Side-chain replacements in a nanobody against a DprA-like protein

The target is the DprA-like DNA processing chain A of Herpetosiphon, or possibly one domain of it. The site consists mostly of loops, with adjoining helices and strands, and mixes hydrophobic and charged residues.

Target sequence: MQPETMDRVRVVIAGAVRWTDAGAIQRTLAEFPSTTIVFHGDSPGCDRLAGQVANAMGLTVVPMKKSRADALQYPGEAWKGLNARMLACGADYVLIFHPNIEASHGSKHLAEQAQAAAIPVQIITGTVPVESRSEA

Starting nanobody: QVQLQESGGGLVQPGGSLRLSCAASGSLLRLLLVGWYRQAPGKQRELVAAIRISGSTNYADSVKGRFTISRDNAKNTVYLQMNSLKPEDTAVYYCTAYELGSTGPYWGQGTQVTVSS

Predicted structure:
């Protein structure tokens, strides 16, 4: 823990591997201070796009890939370890860009863990083709 | 926008205690990160302690074990309990907070803490 970084807002971002709406990410991140640190899981889709958008906005970005240790601790469910590590960085806010988090074990788990820790969660659903609203 | 109002500063002898309060004009639940900074004459402002909406806390090394930051969401107030005060703790203490939707922190007016015999 570094004293000069403990006064920065820390945001964890997760979401759909098929997320393509960079504008939604940019508009949402614009609500946060310019010194905000963005953490993400470095997966394709939302995570990678959020890193690119946050970098373009001049924010600090910390990618946190699933690790071999996560996979060993949670066989077949390494995302549990990743989510725990991202929240342990001192998360102040969780942003999830996903059309339906009930269809995603990783996004659902992150939201549940954040809520249990009293960390606010905002879920942003995107515009998808009409047939992609299969939850209906 | 949130307003921050500090209180509890004053003159105290070395080894004494003070409790600073930072009252927010709105809900603390809109504040992502609340902290206390201090500035002594001729020195740069330094972070003393911070508390996150989750309740997680951080402290500067110079105050660990002597100062405790806490939040009372029902009273919309953040506290800094300062024990075992030393002359080098003499400073103006500022409450700060980040609110969602703003680009920078809000600052209170500051409260003077003076530790002297």
């Amino acid at each position: 823990m570094q004293p000069e970084t403990m006064d920065r807002v820390r945001v964890v971002i997760a979401g759909a591997v098929r997320w393509t709406d960079a504008g939604a990410i940019q508009r949402t991140l614009a609500e946060f201070p310019s010194t905000t640190i963005v953490f993400h899981g470095d997966s394709p889709g939302c995570d990678r796009l959020a890193g690119q958008v946050a970098n373009a906005m001049g924010l600090t970005v910390v990618p946190m890939k699933k690790s071999r240790a996560d996979a060993l601790q949670y066989p077949g469910e390494a995302w549990k370890g990743l989510n725990a590590r991202m929240l342990a960085c001192g998360a102040d806010y969780v942003l999830i860009f996903h059309p339906n988090i009930e269809a995603s074990h990783g996004s659902k788990h992150l939201a549940e863990q954040a809520q249990a820790a009293a960390i606010p969660v905002q879920i942003i659903t995107g515009t998808v083709p009409v047939e992609s609203r299969s939850e209906a | 926008q949130v307003q921050l109002q500090e209180s509890g500063g004053g003159l105290v002898q070395p080894g004494g205690s003070l409790r600073l309060s930072c009252a927010a004009s709105g809900s603390l639940l809109r504040l992502l990160l609340v902290g206390w900074y201090r500035q002594a004459p001729g020195k740069q402002r330094e972070l003393v302690a911070a508390i996150r909406i989750s309740g997680s806390t951080n402290y500067a090394d110079s105050v660990k074990g002597r100062f405790t930051i806490s939040r009372d969401n029902a009273k919309n107030t953040v506290y800094l309990q300062m024990n075992s005060l030393k002359p080098e703790d003499t400073a103006v203490y500022y409450c700060t907070a980040y609110e969602l939707g703003s680009t920078g922190p809000y600052w209170g007016q500051g409260t003077q803490v003076t530790v002297s015999s």

Numbering is sequential along each chain. Initially, binder Leu32 in CDR1 rests against a hydrophobic patch of target Val9, Phe32 and Tyr93, while CDR2 reaches target Met6, Asp92 and Pro120, and CDR3 runs past target Glu31. All structures and binding effects described here are computed, and none has been measured. Each mutant is built on and compared with the running best, at first the starting nanobody.

1. Lysine in place of Tyr98 and leucine in place of Gly101, both in CDR3, are together predicted to diminish binding. The tyrosine lies against target Val9 and Pro33, and the glycine backbone hydrogen-bonds to that of target Glu31. The mutant cannot be placed reliably, and the effects of its replacements cannot be separated here.

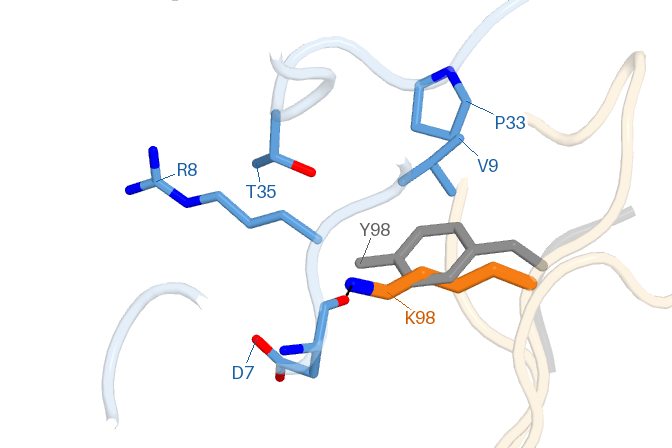
Lysine in place of Tyr98 near target Val9 and Pro33, with the old side chain gray, the new one orange and target residues blue. Dashes in these pictures mark polar contacts in a single prediction; the discussion ignores those that don't recur across predictions.

2. With phenylalanine in place of Leu100 and glutamate in place of Ser102 in CDR3, predicted binding diminishes. The leucine contacts target Glu31, Phe32 and Tyr93, whereas the serine only grazes the site. Repulsion between the new glutamate and target Glu31 is plausible, but there is no dependable model to confirm it.

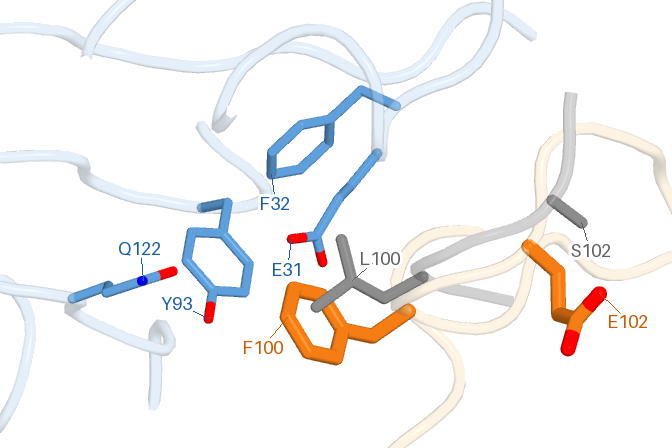
Phenylalanine in place of Leu100 and glutamate in place of Ser102, with target Glu31, Phe32 and Tyr93.

3. Methionine in place of Tyr98 leaves predicted binding essentially unchanged and is not kept. It preserves the contacts with target Val9 and Pro33, although binder Arg52 loses touch with target Gly90. The aromatic ring appears dispensable.

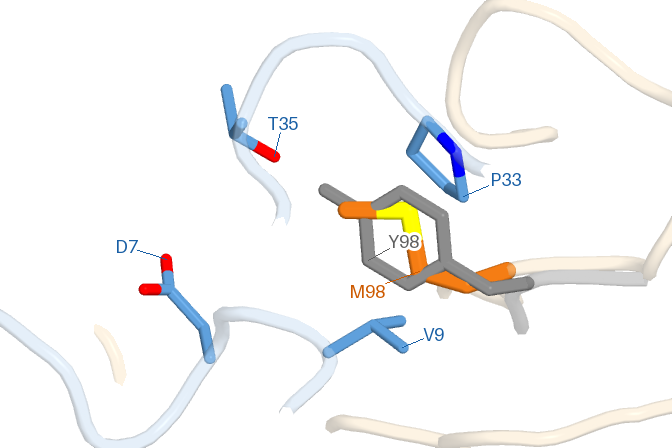
Methionine in place of Tyr98, beside target Val9 and Pro33.

4. Isoleucine in place of Thr103 in CDR3 makes little difference to modelled binding, so the running best stands. Binder Arg52 gains contact with target Arg10, but both old and new side chains merely brush target Pro33, suggesting a peripheral position.

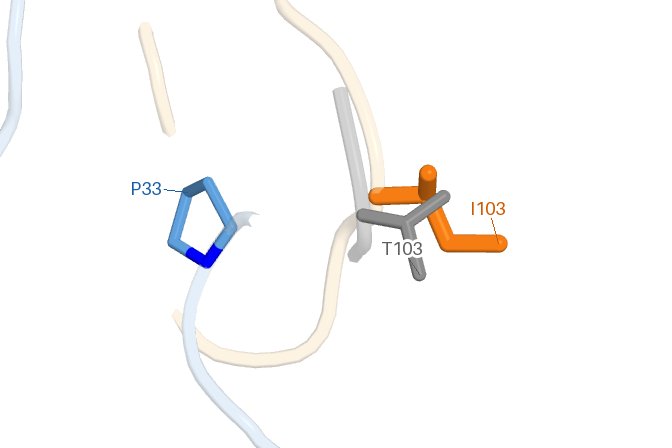
Isoleucine in place of Thr103, with target Pro33.

5. Leucine in place of Ser54 in CDR2 is predicted to diminish binding. The serine lightly touches target Ala117, Ala118 and Ile119. A larger side chain may lack room there, though the mutant's placement is uncertain.

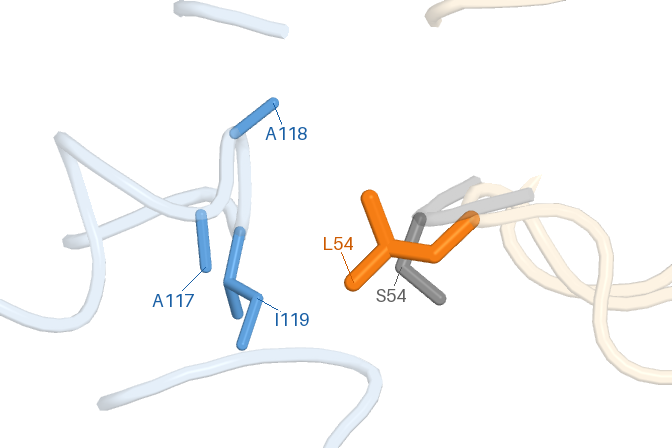
Leucine in place of Ser54, near target Ala117, Ala118 and Ile119.

6. Tyrosine in place of Leu32, combined with isoleucine in place of Leu33, diminishes computed binding. These CDR1 leucines meet, respectively, the hydrophobic patch and target Asp7 and Arg8. Either added bulk or altered branching could disturb the fit, and no trustworthy structure emerges to distinguish them.

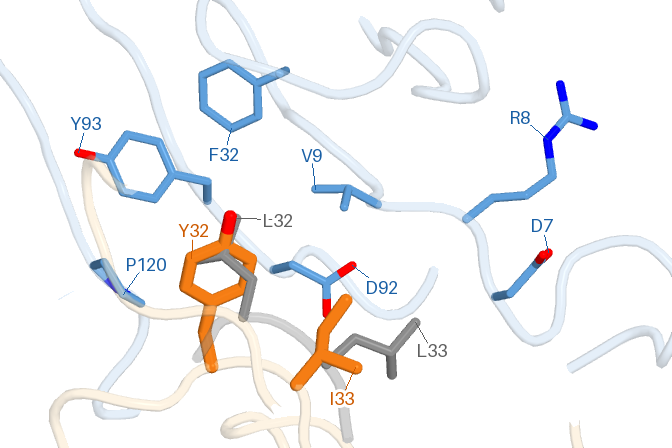
Tyrosine in place of Leu32 and isoleucine in place of Leu33, with target Asp7, Arg8, Val9 and Tyr93.

7. Valine in place of Arg52 in CDR2 is expected to diminish binding. The arginine hydrogen-bonds to the backbone of target Met6 and Arg8 and forms a salt bridge with target Asp92. Valine can do neither, a loss that probably outweighs any relief of repulsion from nearby target Arg10.

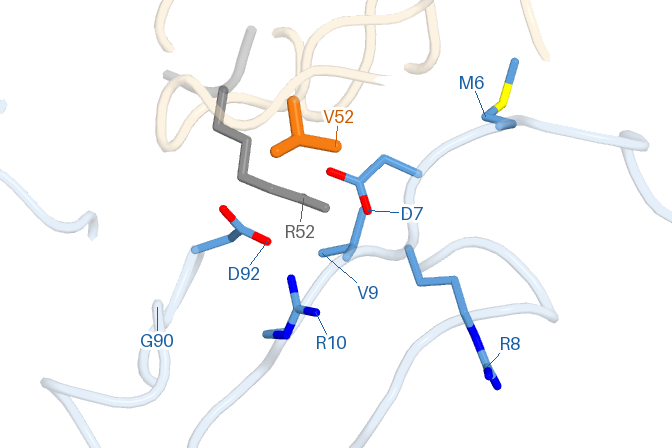
Valine in place of Arg52, among target Met6, Arg8, Arg10 and Asp92.

8. With threonine in place of Ser102, binding is predicted to diminish. The serine only skims target Glu31, Phe32 and Pro33, and the mutant has no reliable bound arrangement. The contacts do not explain why an added methyl group matters.

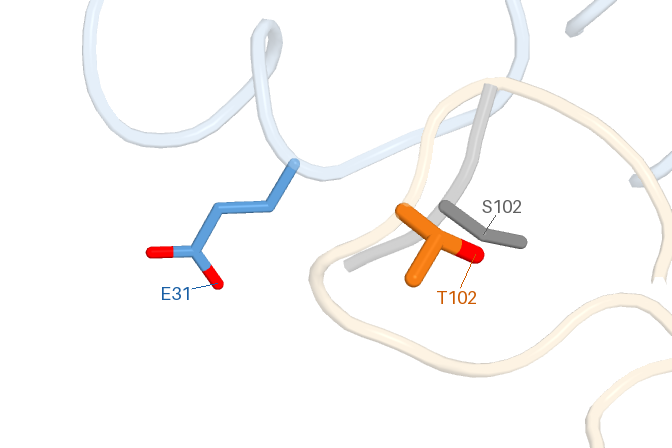
Threonine in place of Ser102, beside target Glu31.

9. Leucine in place of Gly101, now alone, is predicted to boost binding and gives a new running best. The leucine scarcely reaches the target, and the backbone hydrogen bond with target Glu31 passes to binder Ser102. Binder Leu32 and Leu100 lose some packing while binder Arg52 meets target Arg10, so the gain has no clear structural explanation. The result does implicate the lysine in the first mutant.

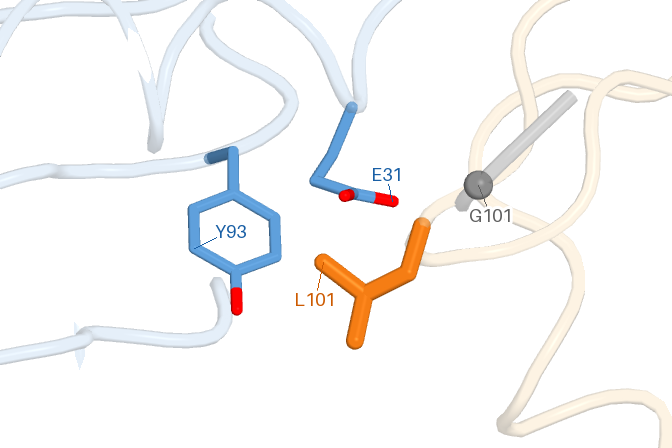
Leucine in place of Gly101, with target Glu31 and Tyr93.

10. Glutamate in place of Leu32 and threonine in place of Ile53 together diminish predicted binding sharply. The original side chains lie against target Tyr93 and Pro120, respectively. The mutant's position is unresolved, but polar groups probably suit these nonpolar contacts poorly, and either replacement could be responsible.

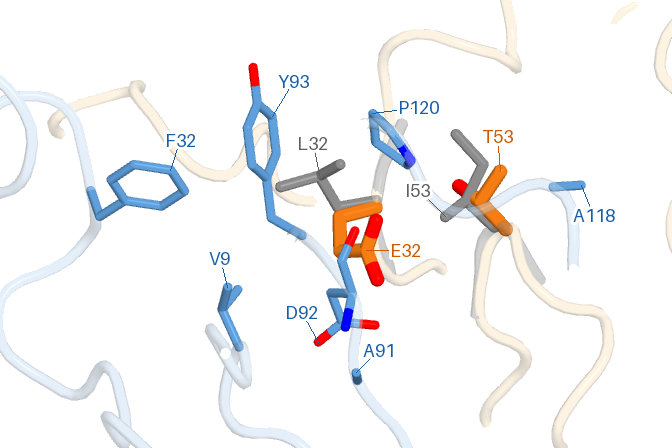
Glutamate in place of Leu32 and threonine in place of Ile53, overlaid on the earlier pose near target Tyr93 and Pro120.

11. Tyrosine in place of Leu32, by itself, is predicted to diminish binding greatly. The leucine rests on target Tyr93, whereas the mutant yields no credible complex. The larger ring may fit poorly against the hydrophobic patch.

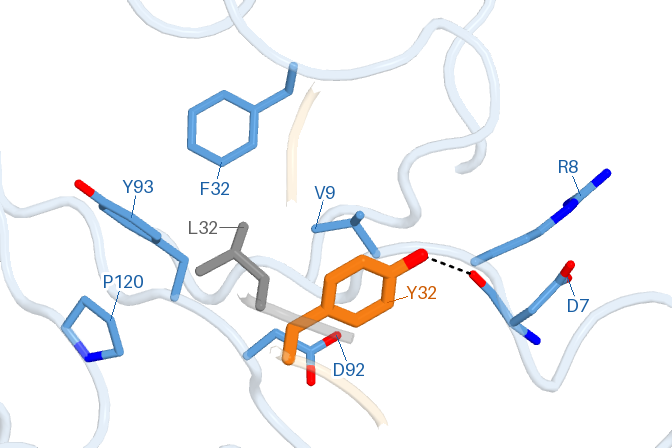
Tyrosine in place of Leu32, near target Val9, Phe32 and Tyr93.

12. Arginine in place of Leu100 is predicted to boost binding greatly and is carried forward. In the preceding design, the leucine packs only against target Tyr93. The arginine also lies along target Glu31 and Phe32, forms a salt bridge with that glutamate, and hydrogen-bonds to target Tyr93 and Gln122. Its long aliphatic stem and charged tip seem well matched to an aromatic surface with polar edges. Binder Leu32 also regains target Phe32, and the backbone bond to target Glu31 moves to binder Leu101.

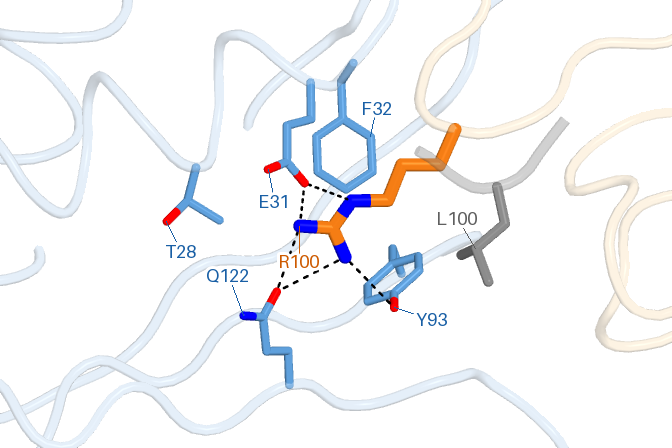
Arginine in place of Leu100, with target Glu31, Phe32, Tyr93 and Gln122.

13. Tyrosine in place of Leu32, on the new running best, again diminishes modelled binding severely. The ring keeps contact with target Tyr93 and reaches target Val9 and Asp92, but loses target Phe32. This suggests that it sits less well on the patch than leucine.

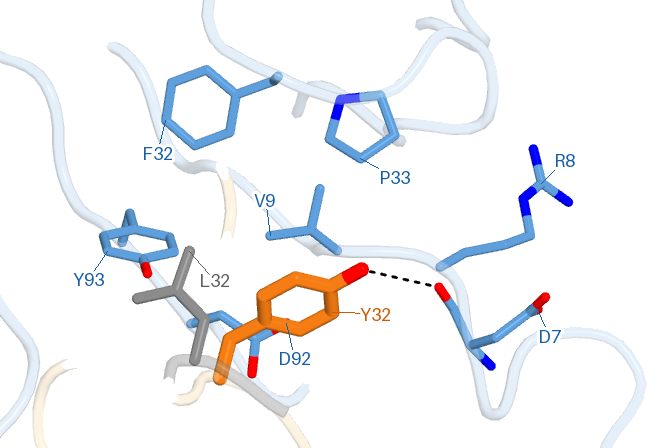
Tyrosine in place of Leu32, among target Val9, Phe32, Asp92 and Tyr93.

14. Asparagine in place of Ala50 in CDR2, with glutamate in place of Tyr98, boosts predicted binding, and both enter the running best. Where alanine hardly reaches target Met6, the asparagine amide hydrogen-bonds to its backbone. The glutamate retains target Val9 but gives up target Pro33, and binder Leu32 recovers its own contact with that valine. The new hydrogen bond may help, but neither replacement is tested alone.

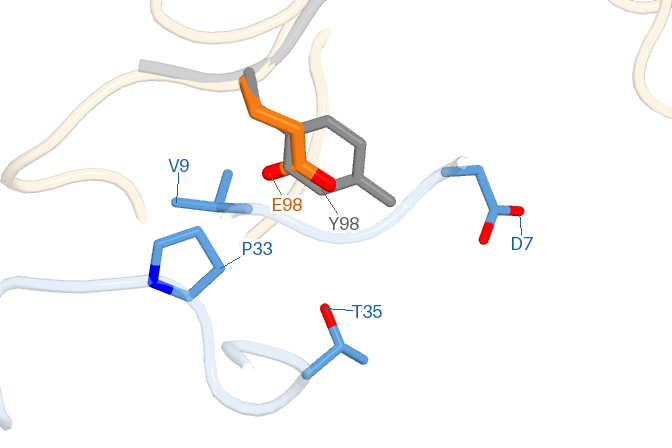
Glutamate in place of Tyr98, near target Asp7, Val9 and Pro33.

15. Isoleucine in place of Leu32 is predicted to diminish binding. It keeps the whole hydrophobic patch and adds target Asp92. However, binder Arg100 loses its hydrogen bond to target Tyr93, and binder Arg52 and Ser54 lose packing against target Arg10 and Ile119, respectively. Branching closer to the backbone may shift the surrounding interface.

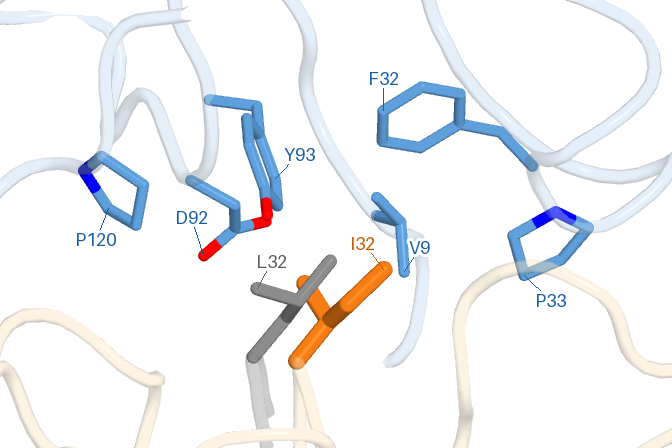
Isoleucine in place of Leu32, with target Val9, Phe32, Asp92 and Tyr93.

16. With serine in place of Arg100, computed binding diminishes steeply. The mutant cannot be positioned with confidence. Serine is uncharged and probably too short to reproduce the arginine's interactions with target Glu31, Phe32, Tyr93 and Gln122.

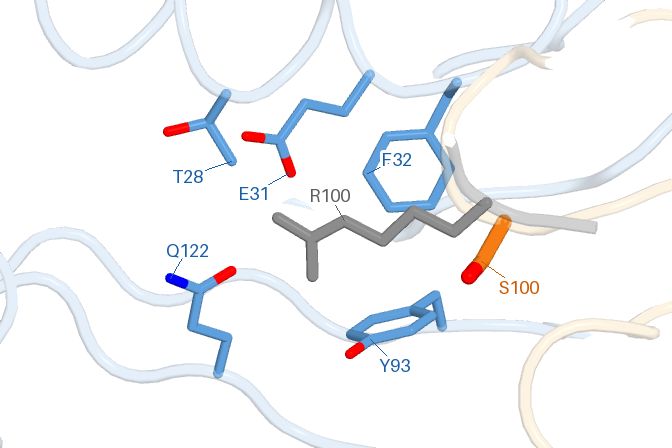
Serine in place of Arg100, overlaid on the earlier pose beside target Glu31, Tyr93 and Gln122.

The best design overall is mutant 14, which carries Asn50, Glu98, Arg100 and Leu101. Its interface is modelled with confidence, and it is predicted to bind far better than the starting nanobody.

Final sequence: QVQLQESGGGLVQPGGSLRLSCAASGSLLRLLLVGWYRQAPGKQRELVANIRISGSTNYADSVKGRFTISRDNAKNTVYLQMNSLKPEDTAVYYCTAEERLSTGPYWGQGTQVTVSS

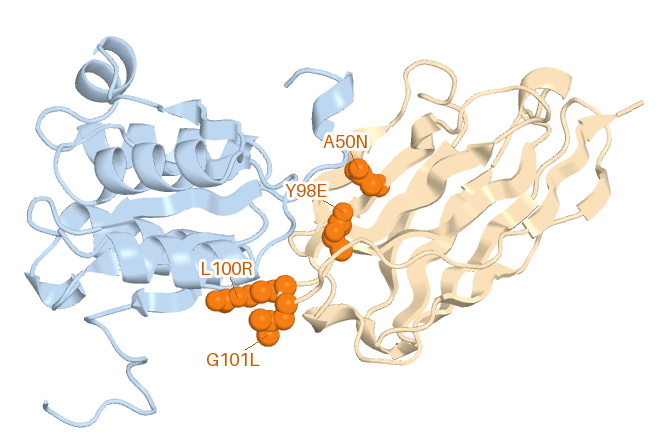
The final complex, with the target pale blue, the binder pale orange and side chains differing from the start as orange spheres.

The predictions favor an interface carried by binder positions 32, 52 and 100. Leucine at 32 fits the target's hydrophobic patch, arginine at 52 engages target Asp92 and the nearby loop backbone, and arginine at 100 pairs with target Glu31 while reaching target Tyr93 and Gln122. They also favor leucine over glycine at binder position 101, and Asn50 with Glu98 as a pair. Binder Leu33, Tyr37, Leu47, Ile53 and Asn58 supply further contacts whose individual value is untested.

In the binder, the predictions disfavor tyrosine or isoleucine at 32, short uncharged residues at 52 or 100, and enlargement of Ser54 or Ser102. Glutamate at 32, lysine at 98 and phenylalanine at 100 also warrant caution, although each appears only alongside another replacement.